Student: The target is a C2H2-type domain-containing protein: MKKVFCNLFGHHFSISKKVTQHIKEYKCIHCGKQVTTDVNGNLSTLTSELKDINATLEDIYQRRHRAEQQVA
The starting antibody Fv is: VH: QVQLVQSGAEVKKPGASVKVSCKASGYTSTYYFAHWVRQAPGQGLEWMGETLYFSPMITYNEKFKGKATMTRDTSTSTAYMELSSLRSEDTAVYYCTIEDLKIGTLLYWGQGTLVTVSS VL: DIVMTQTPLSLSVTPGQPASISCRSSQSLLEEDDSNGVEWYLQKPGQSPKLLIYKTSNRASGVPDRFSGSGSGTDFTLKISRVEAEDVGVYYCFQNNYYPFTFGQGTKLEIK

Here is the predicted structure of the unmutated complex.
């Protein structure tokens, strides 16, 4: 039902997760299709492999950027 | 199986610049950090900076900002580091190394590139 | 910057004897649930560095079980239970928890 709508009118992606400053996950508000930022800055399907990679990268990113607080 | 092949040794005069390349082969993932590590003759290892291969994220060690410029070519799986305004103190072996996101360590190292700066 | 201080800076060991290398960080490297600790690298003469230990105590693939790592907070140790001739080189501890990432000064291990 909502897949047919997105096939006709395109997807409306909203951010579902901020992995890093540049890498995000998105979900279509109509059909629920999930995509993520690829190496070229475009959106591609959020596969289970990419989900695992993004989770790992999110953990690394948060750890390394904790030291950027102005007040230690 | 994974190999990082760096460009050959360079001899430069003070004030010149040099660009060192690092090509990954046998490594098909784009999900890695490329790091550069310096070793002056008879000295220890010194981390210079990192680039996230699949995103325009670069973090320099502040000590090397203005000296080093790190870039990558995603089409050829090649990382580059350019050193500008070379001085004799820049004489060192420069290593590239890959941090795989799953392991989170500097697992794969290039053979090193000797840059010699002499008048 | 986090200073990683290794002791000793040089070590001469009779084959078959144990060796111990200390690494002290100027700040705690242990965060709540996000513990990376330290890594240990060996640079054999004329070679690139090679990973020995990651996350303080995990041996990398192919590393003999005579190598062990331990520690927490600011104090970390690499131990070799029985030194062999192939263990000659310079050992570095390394932290990648906080920018800039830093190595210790290195500990040169020689055979007596």
């Amino acid at each position: 039902m909502k897949k047919v709508f997105c096939n006709l009118f395109g997807h409306h992606f909203s951010i579902s997760k901020k992995v890093t400053q540049h890498i995000k996950e998105y979900k279509c508000i109509h059909c629920g299709k999930q995509v993520t930022t690829d190496v070229n800055g475009n959106l591609s399907t959020l596969t289970s492999e990419l989900k695992d990679i993004n989770a790992t990268l999110e953990d690394i990113y948060q750890r390394r950027h904790r030291a950027e607080q102005q007040v230690a | 199986q994974v190999q990082l092949v760096q460009s050959g040794a360079e001899v430069k005069k003070p004030g010149a610049s040099v660009k060192v390349s690092c090509k990954a082969s046998g490594y098909t993932s784009t999900y890695y950090f490329a790091h550069w590590v310096r070793q002056a003759p008879g000295q220890g290892l010194e981390w210079m900076g990192e680039t996230l291969y699949f995103s325009p994220m670069i973090t320099y060690n502040e000590k090397f900002k203005g000296k080093a410029t790190m870039t990558r070519d995603t089409s050829t799986s090649t990382a580059y580091m350019e050193l500008s305004s070379l001085r004799s103190e820049d004489t060192a072996v420069y290593y590239c190394t890959i941090e795989d996101l799953k392991i989170g360590t500097l697992l794969y190292w290039g053979q090193g590139t000797l840059v010699t700066v002499s008048s | 910057d986090i200073v990683m201080t290794q002791t000793p800076l040089s070590l001469s060991v009779t084959p078959g004897q144990p060796a111990s290398i200390s690494c002290r960080s100027s700040q705690s490297l242990l965060e709540e649930d996000d513990s990376n600790g330290v890594e240990w690298y060996l640079q054999k003469p004329g070679q690139s560095p090679k990973l020995l230990i990651y996350k303080t105590s995990n041996r990398a693939s192919g590393v003999p079980d005579r190598f062990s790592g331990s520690g927490s907070g600011t104090d970390f140790t690499l131990k070799i239970s029985r030194v062999e001739a192939e263990d000659v080189g310079v050992y570095y501890c390394f932290q990648n928890n906080y920018y800039p990432f830093t190595f210790g000064q290195g500990t040169k291990l020689e055979i007596k």

Tutor: Every structure here is a prediction, and every verdict on binding is computed from those structures rather than measured.

Student: I'll number each chain sequentially, with H: for heavy, L: for light and no prefix for the target. In the first trial, L:F101 in CDR-L3 rests against R64. Would L:F101Y make the binder better?

Tutor: Probably not; the prediction looks worse. The model no longer places the binder with confidence, so there are no reliable contacts to read. The added hydroxyl may be hard to accommodate here.

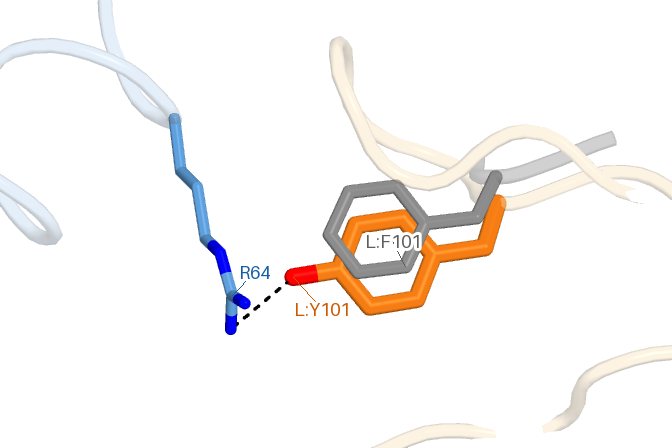
L:F101Y beside R64, with the old side chain gray, the new one orange and the target's residue blue. The close-ups each come from a single predicted structure, whose polar contacts are dashed; the text goes by what most predictions agree on, which may be fewer bonds.

Student: H:M57 in CDR-H2 lies against Y61. Is H:M57E an upgrade for binding?

Tutor: Yes, a predicted upgrade, and it becomes the working design. The glutamate meets a target loop, hydrogen bonding to T20, H22 and the backbone of Q21 and H22. A carboxylate can accept such bonds far better than methionine, which probably outweighs losing the Y61 contact and that of H:F33 with L57.

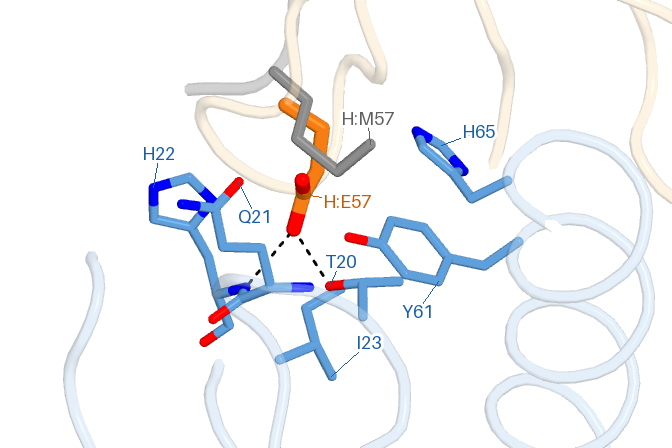
H:M57E with T20, Q21, H22 and Y61.

Student: H:F54 in CDR-H2 touches I23, D38 and V39, while L:G37 in CDR-L1 has no steady contact. Does H:F54V/L:G37Y push affinity up or down?

Tutor: Up, by prediction, so both are carried forward. The valine keeps V39 and the tyrosine meets R63. Elsewhere, H:T30 reaches V39, H:F33 regains L57 and L:E31 touches R63. A smaller residue at H:54 may let the heavy chain settle closer, but this trial can't divide the credit.

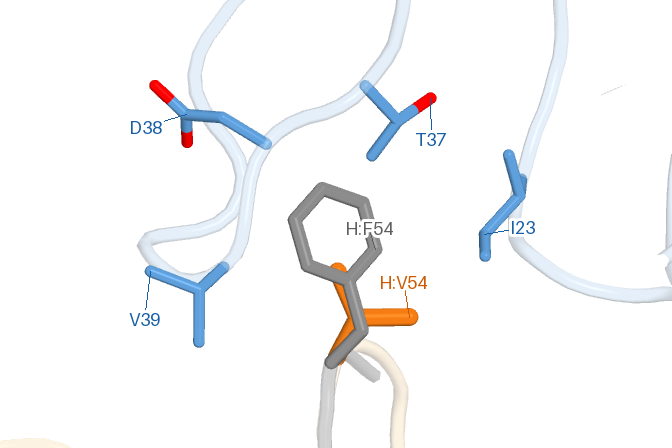
H:F54V with I23, T37, D38 and V39.

Student: L:E32 in CDR-L1 has no lasting contact with the target. Does the L:E32D variant still hold on as well as before?

Tutor: Yes, just as well in the model. The aspartate makes no lasting contact either, so shortening this acid probably changes little at the interface. The working design keeps L:E32.

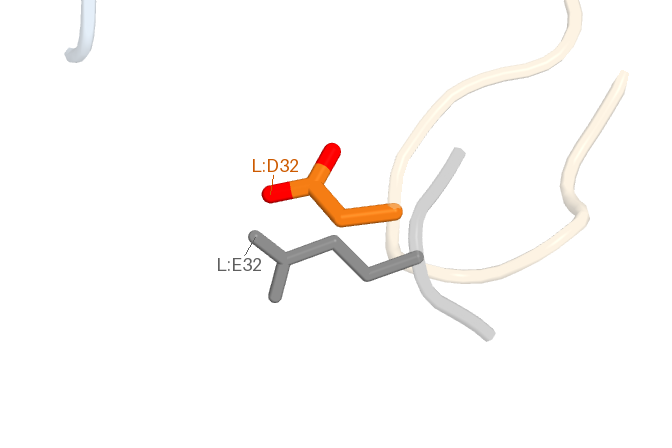
L:E32D, with no target residue close enough to draw.

Student: L:Y99 in CDR-L3 sits against R64 and H65. Is L:Y99D likely to strengthen binding?

Tutor: No, it is predicted to weaken it, so the tyrosine stays. The aspartate loses both contacts. L:N96 gains a backbone hydrogen bond with R64 and L:N97 bonds to R63, but these apparently can't replace a broad ring lying against the helix.

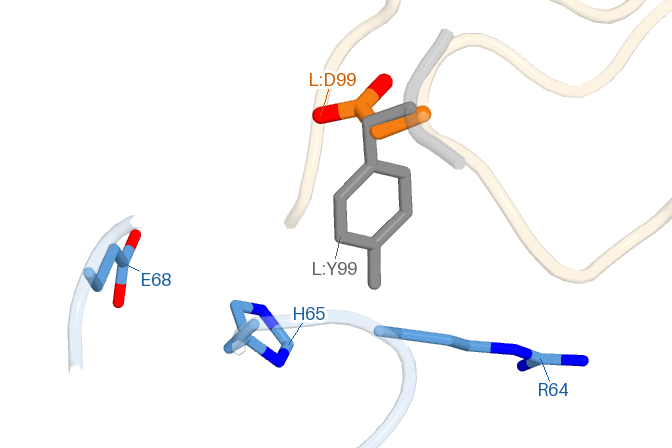
L:Y99D with R64, H65 and E68.

Student: Back to L:F101, against R64. Would L:F101L improve the binder?

Tutor: Probably not; the prediction looks unchanged, and we keep phenylalanine. Leucine still touches R64, while L:N96 bonds to R64 and L:N97 and L:Y98 engage R63. Taken with the tyrosine result, this suggests the position wants a nonpolar side chain but doesn't need a ring.

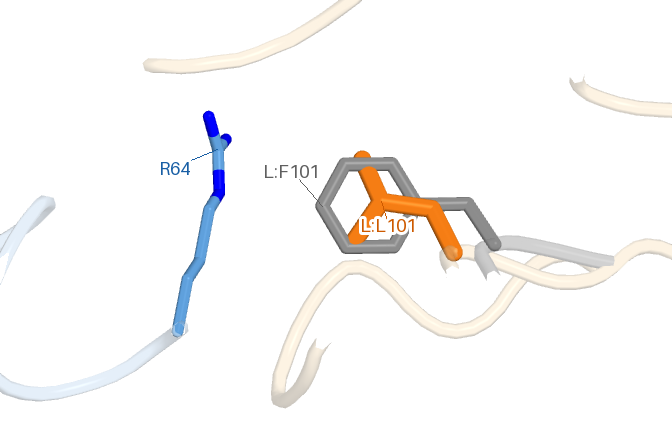
L:F101L beside R64.

Student: H:V54 now touches V39. Is H:V54M an upgrade over the working design?

Tutor: No, it's predicted to be a sideways move, so valine remains. Methionine gives up V39 and reaches I23 and L57 instead. One hydrophobic contact surface seems to be traded for another of similar worth.

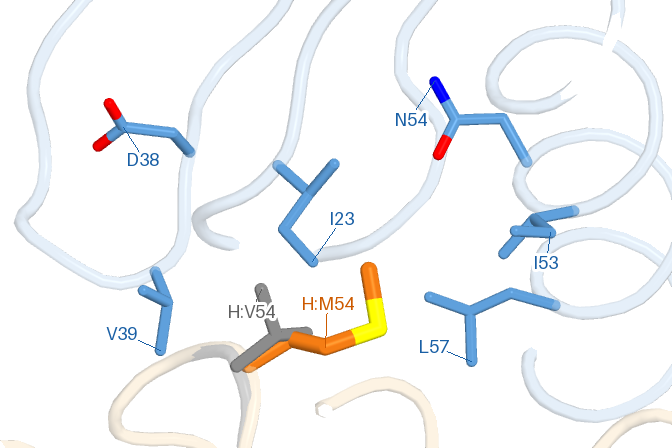
H:V54M with I23, V39 and L57.

Student: In CDR-L3, L:Y98 has no steady contact at this stage, and L:Y99 covers R64 and H65. Which way does L:Y98I/L:Y99N move affinity?

Tutor: Down, in the prediction, and neither is kept. Neither new residue holds a contact, and L:N96 and L:N97 pick up the same interactions as with L:Y99D. That resemblance points to the missing L:Y99 ring, though the isoleucine could contribute.

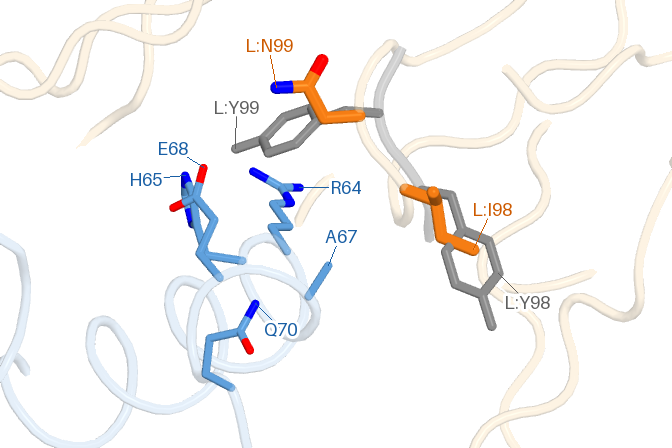
L:Y98I/L:Y99N with R64, H65, A67, E68 and Q70.

Student: H:P56 in CDR-H2 leans on H22. Does the H:P56E variant grip the target as well as before?

Tutor: Yes, and even better by prediction, so it joins the working design. The contacts don't explain this: the glutamate has no steady partner, and H:E57 loses some close contact with T20. Removing proline might relax the loop, or the added charge might suit this basic target, but both are guesses.

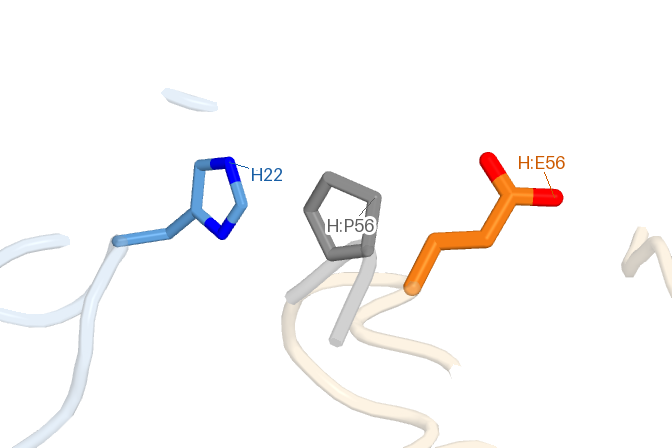
H:P56E beside H22.

Student: In this working design, L:Y98 lies against R66 and hydrogen bonds to it. Is L:Y98D likely to strengthen binding?

Tutor: No, the predicted effect is neutral, and we keep tyrosine. Aspartate forms a salt bridge with R66, but the ring contact goes, as does the backbone hydrogen bond between L:N97 and R66. The gain and losses may roughly cancel.

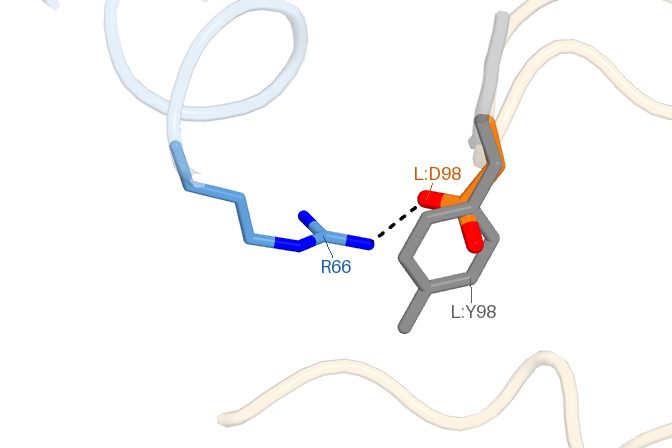
L:Y98D beside R66.

Student: H:L101 in CDR-H3 touches L57. Would H:L101V make a better binder?

Tutor: Probably, yes, going by the prediction, and it is carried forward. Although smaller, valine meets I53 and T56 as well as L57. H:K102 now touches I53 and forms a salt bridge with D52, and H:Y53 reaches V39. The shorter branched side chain probably lets the loop sit closer to the helix.

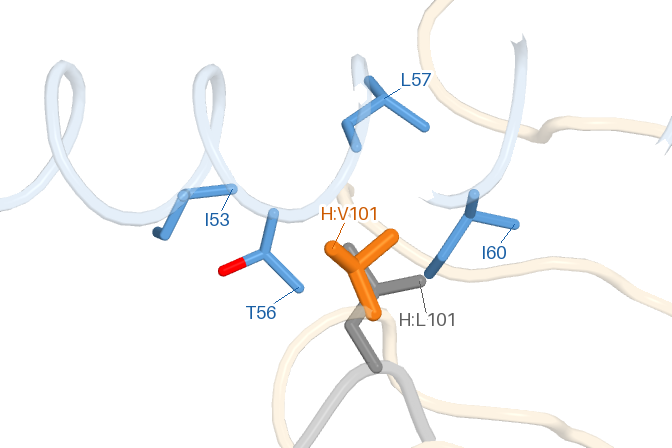
H:L101V with I53, T56, L57 and I60.

Student: L:Y37 rests on R63. Is L:Y37F an upgrade?

Tutor: No, the model makes it a sideways move. Phenylalanine rests on R63 too, so the hydroxyl seems to add little. The working design keeps tyrosine.

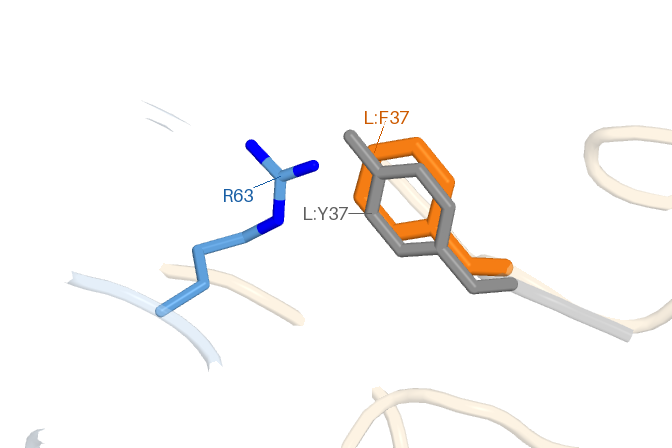
L:Y37F beside R63.

Student: L:E31 in CDR-L1 touches R63 and forms a salt bridge with R66, while L:N96 in CDR-L3 only grazes R64. Does L:E31D/L:N96R push affinity up or down?

Tutor: Neither direction, it seems from the prediction, and neither is adopted. The shorter acid hardly reaches R63 or R66, and the new arginine puts positive charge near R64. Both look unfavorable, so the contacts don't explain the unchanged outcome.

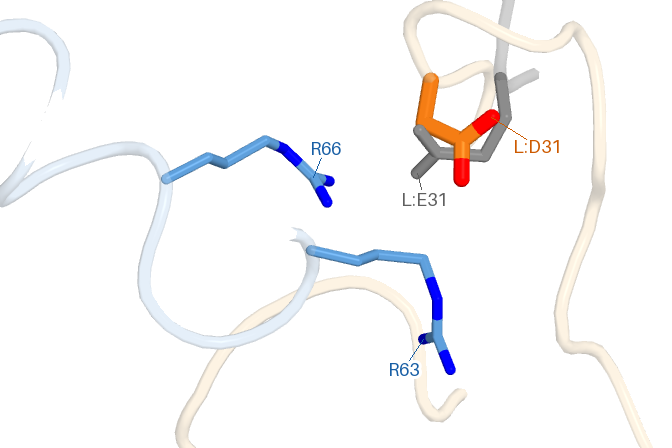
L:E31D with R63 and R66.

Student: H:E57 hydrogen bonds to T20 and the backbone of Q21 and H22, and lies against H22. Does the H:E57N variant hold on as well?

Tutor: No, it is predicted to hold on far less well, so glutamate stays. Asparagine only brushes Q21, H22, Y61 and H65, and the hydrogen bonds are gone. It is polar, but shorter and uncharged. Since glutamate also beat the long, neutral methionine, the loop probably wants reach and a strong acceptor together.

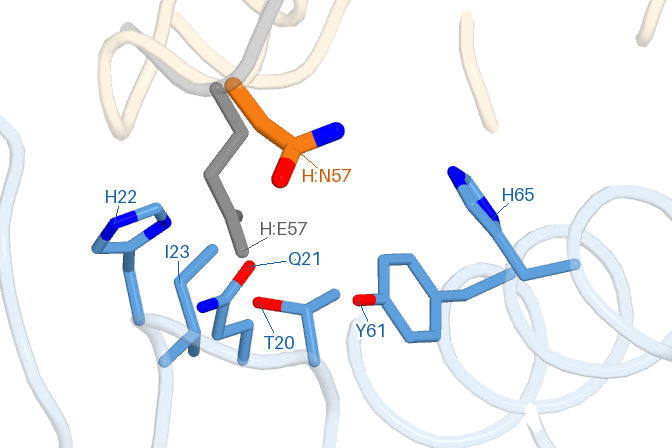
H:E57N with T20, Q21, H22, Y61 and H65.

Student: Returning to L:Y37, whose ring lies on R63, is the reversion L:Y37G likely to strengthen binding?

Tutor: No, it's probably neutral according to the model, and tyrosine is retained. Glycine makes no steady contact, and the salt bridge from L:E31 to R66 disappears, so both seem dispensable here. That hints that H:F54V drove the earlier paired gain, though the design has changed since.

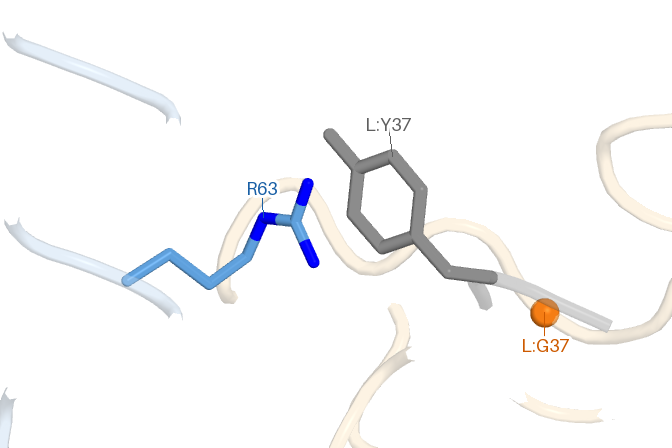
L:Y37G beside R63.

Student: L:Y98 still touches and hydrogen bonds to R66. Would L:Y98Q make the binder better?

Tutor: Probably not; predicted binding looks unchanged, and it isn't kept. Glutamine has no steady contact, and L:N97 loses its backbone bond with R66. With aspartate also neutral here, contacts to R66 appear to count for little.

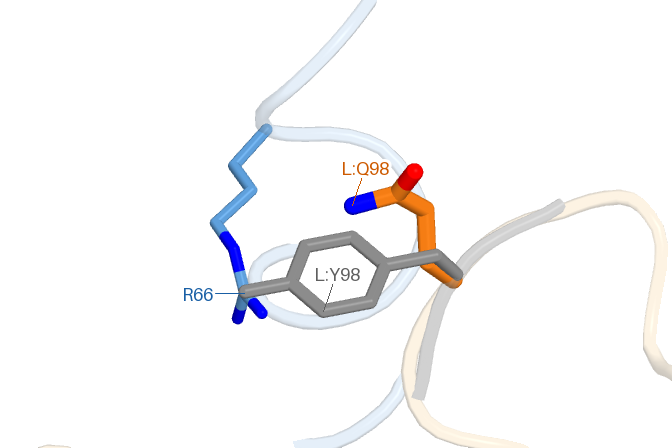
L:Y98Q beside R66.

Student: Which design comes out best overall?

Tutor: The one carrying H:F54V/H:P56E/H:M57E/H:L101V/L:G37Y. It is predicted to bind far better than the start, with a confidently modelled interface: VH: QVQLVQSGAEVKKPGASVKVSCKASGYTSTYYFAHWVRQAPGQGLEWMGETLYVSEEITYNEKFKGKATMTRDTSTSTAYMELSSLRSEDTAVYYCTIEDVKIGTLLYWGQGTLVTVSS VL: DIVMTQTPLSLSVTPGQPASISCRSSQSLLEEDDSNYVEWYLQKPGQSPKLLIYKTSNRASGVPDRFSGSGSGTDFTLKISRVEAEDVGVYYCFQNNYYPFTFGQGTKLEIK

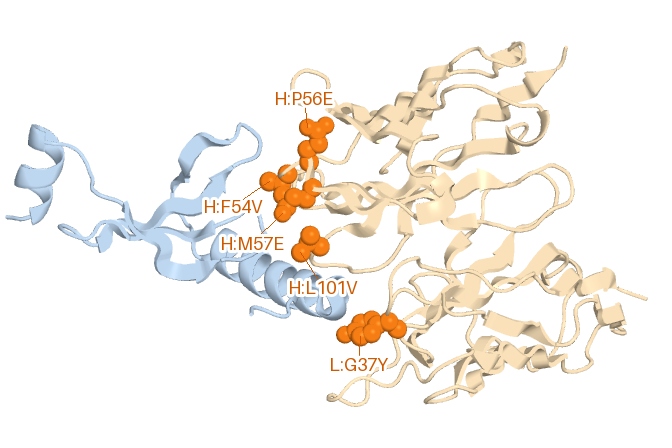
The final complex, with the target pale blue, the binder pale orange and the side chains that differ from the start as orange spheres.

Student: So what does this target want from a binder?

Tutor: The predictions favor glutamate at H:57, offering hydrogen bond acceptors to the loop from T20 to H22. They also favor a close hydrophobic fit: valine at H:101 against I53, T56 and L57, and a moderately sized nonpolar residue such as valine or methionine at H:54, near I23 and V39. Glutamate is preferred to proline at H:56, for unclear reasons.

Around R64, they favor tyrosine at L:99 and phenylalanine or leucine at L:101. H:E50 and H:E99 form salt bridges with R64 in both the starting and final models, and H:Y31, H:F33 and H:L52 cover the helix's hydrophobic face, but no trial tests those positions.

The changes to avoid are asparagine at H:57, a small polar residue at L:99 and tyrosine at L:101. L:32, L:37 and L:98 tolerate the substitutions tried on their own, so the predictions give little reason to chase further contacts with R63 and R66.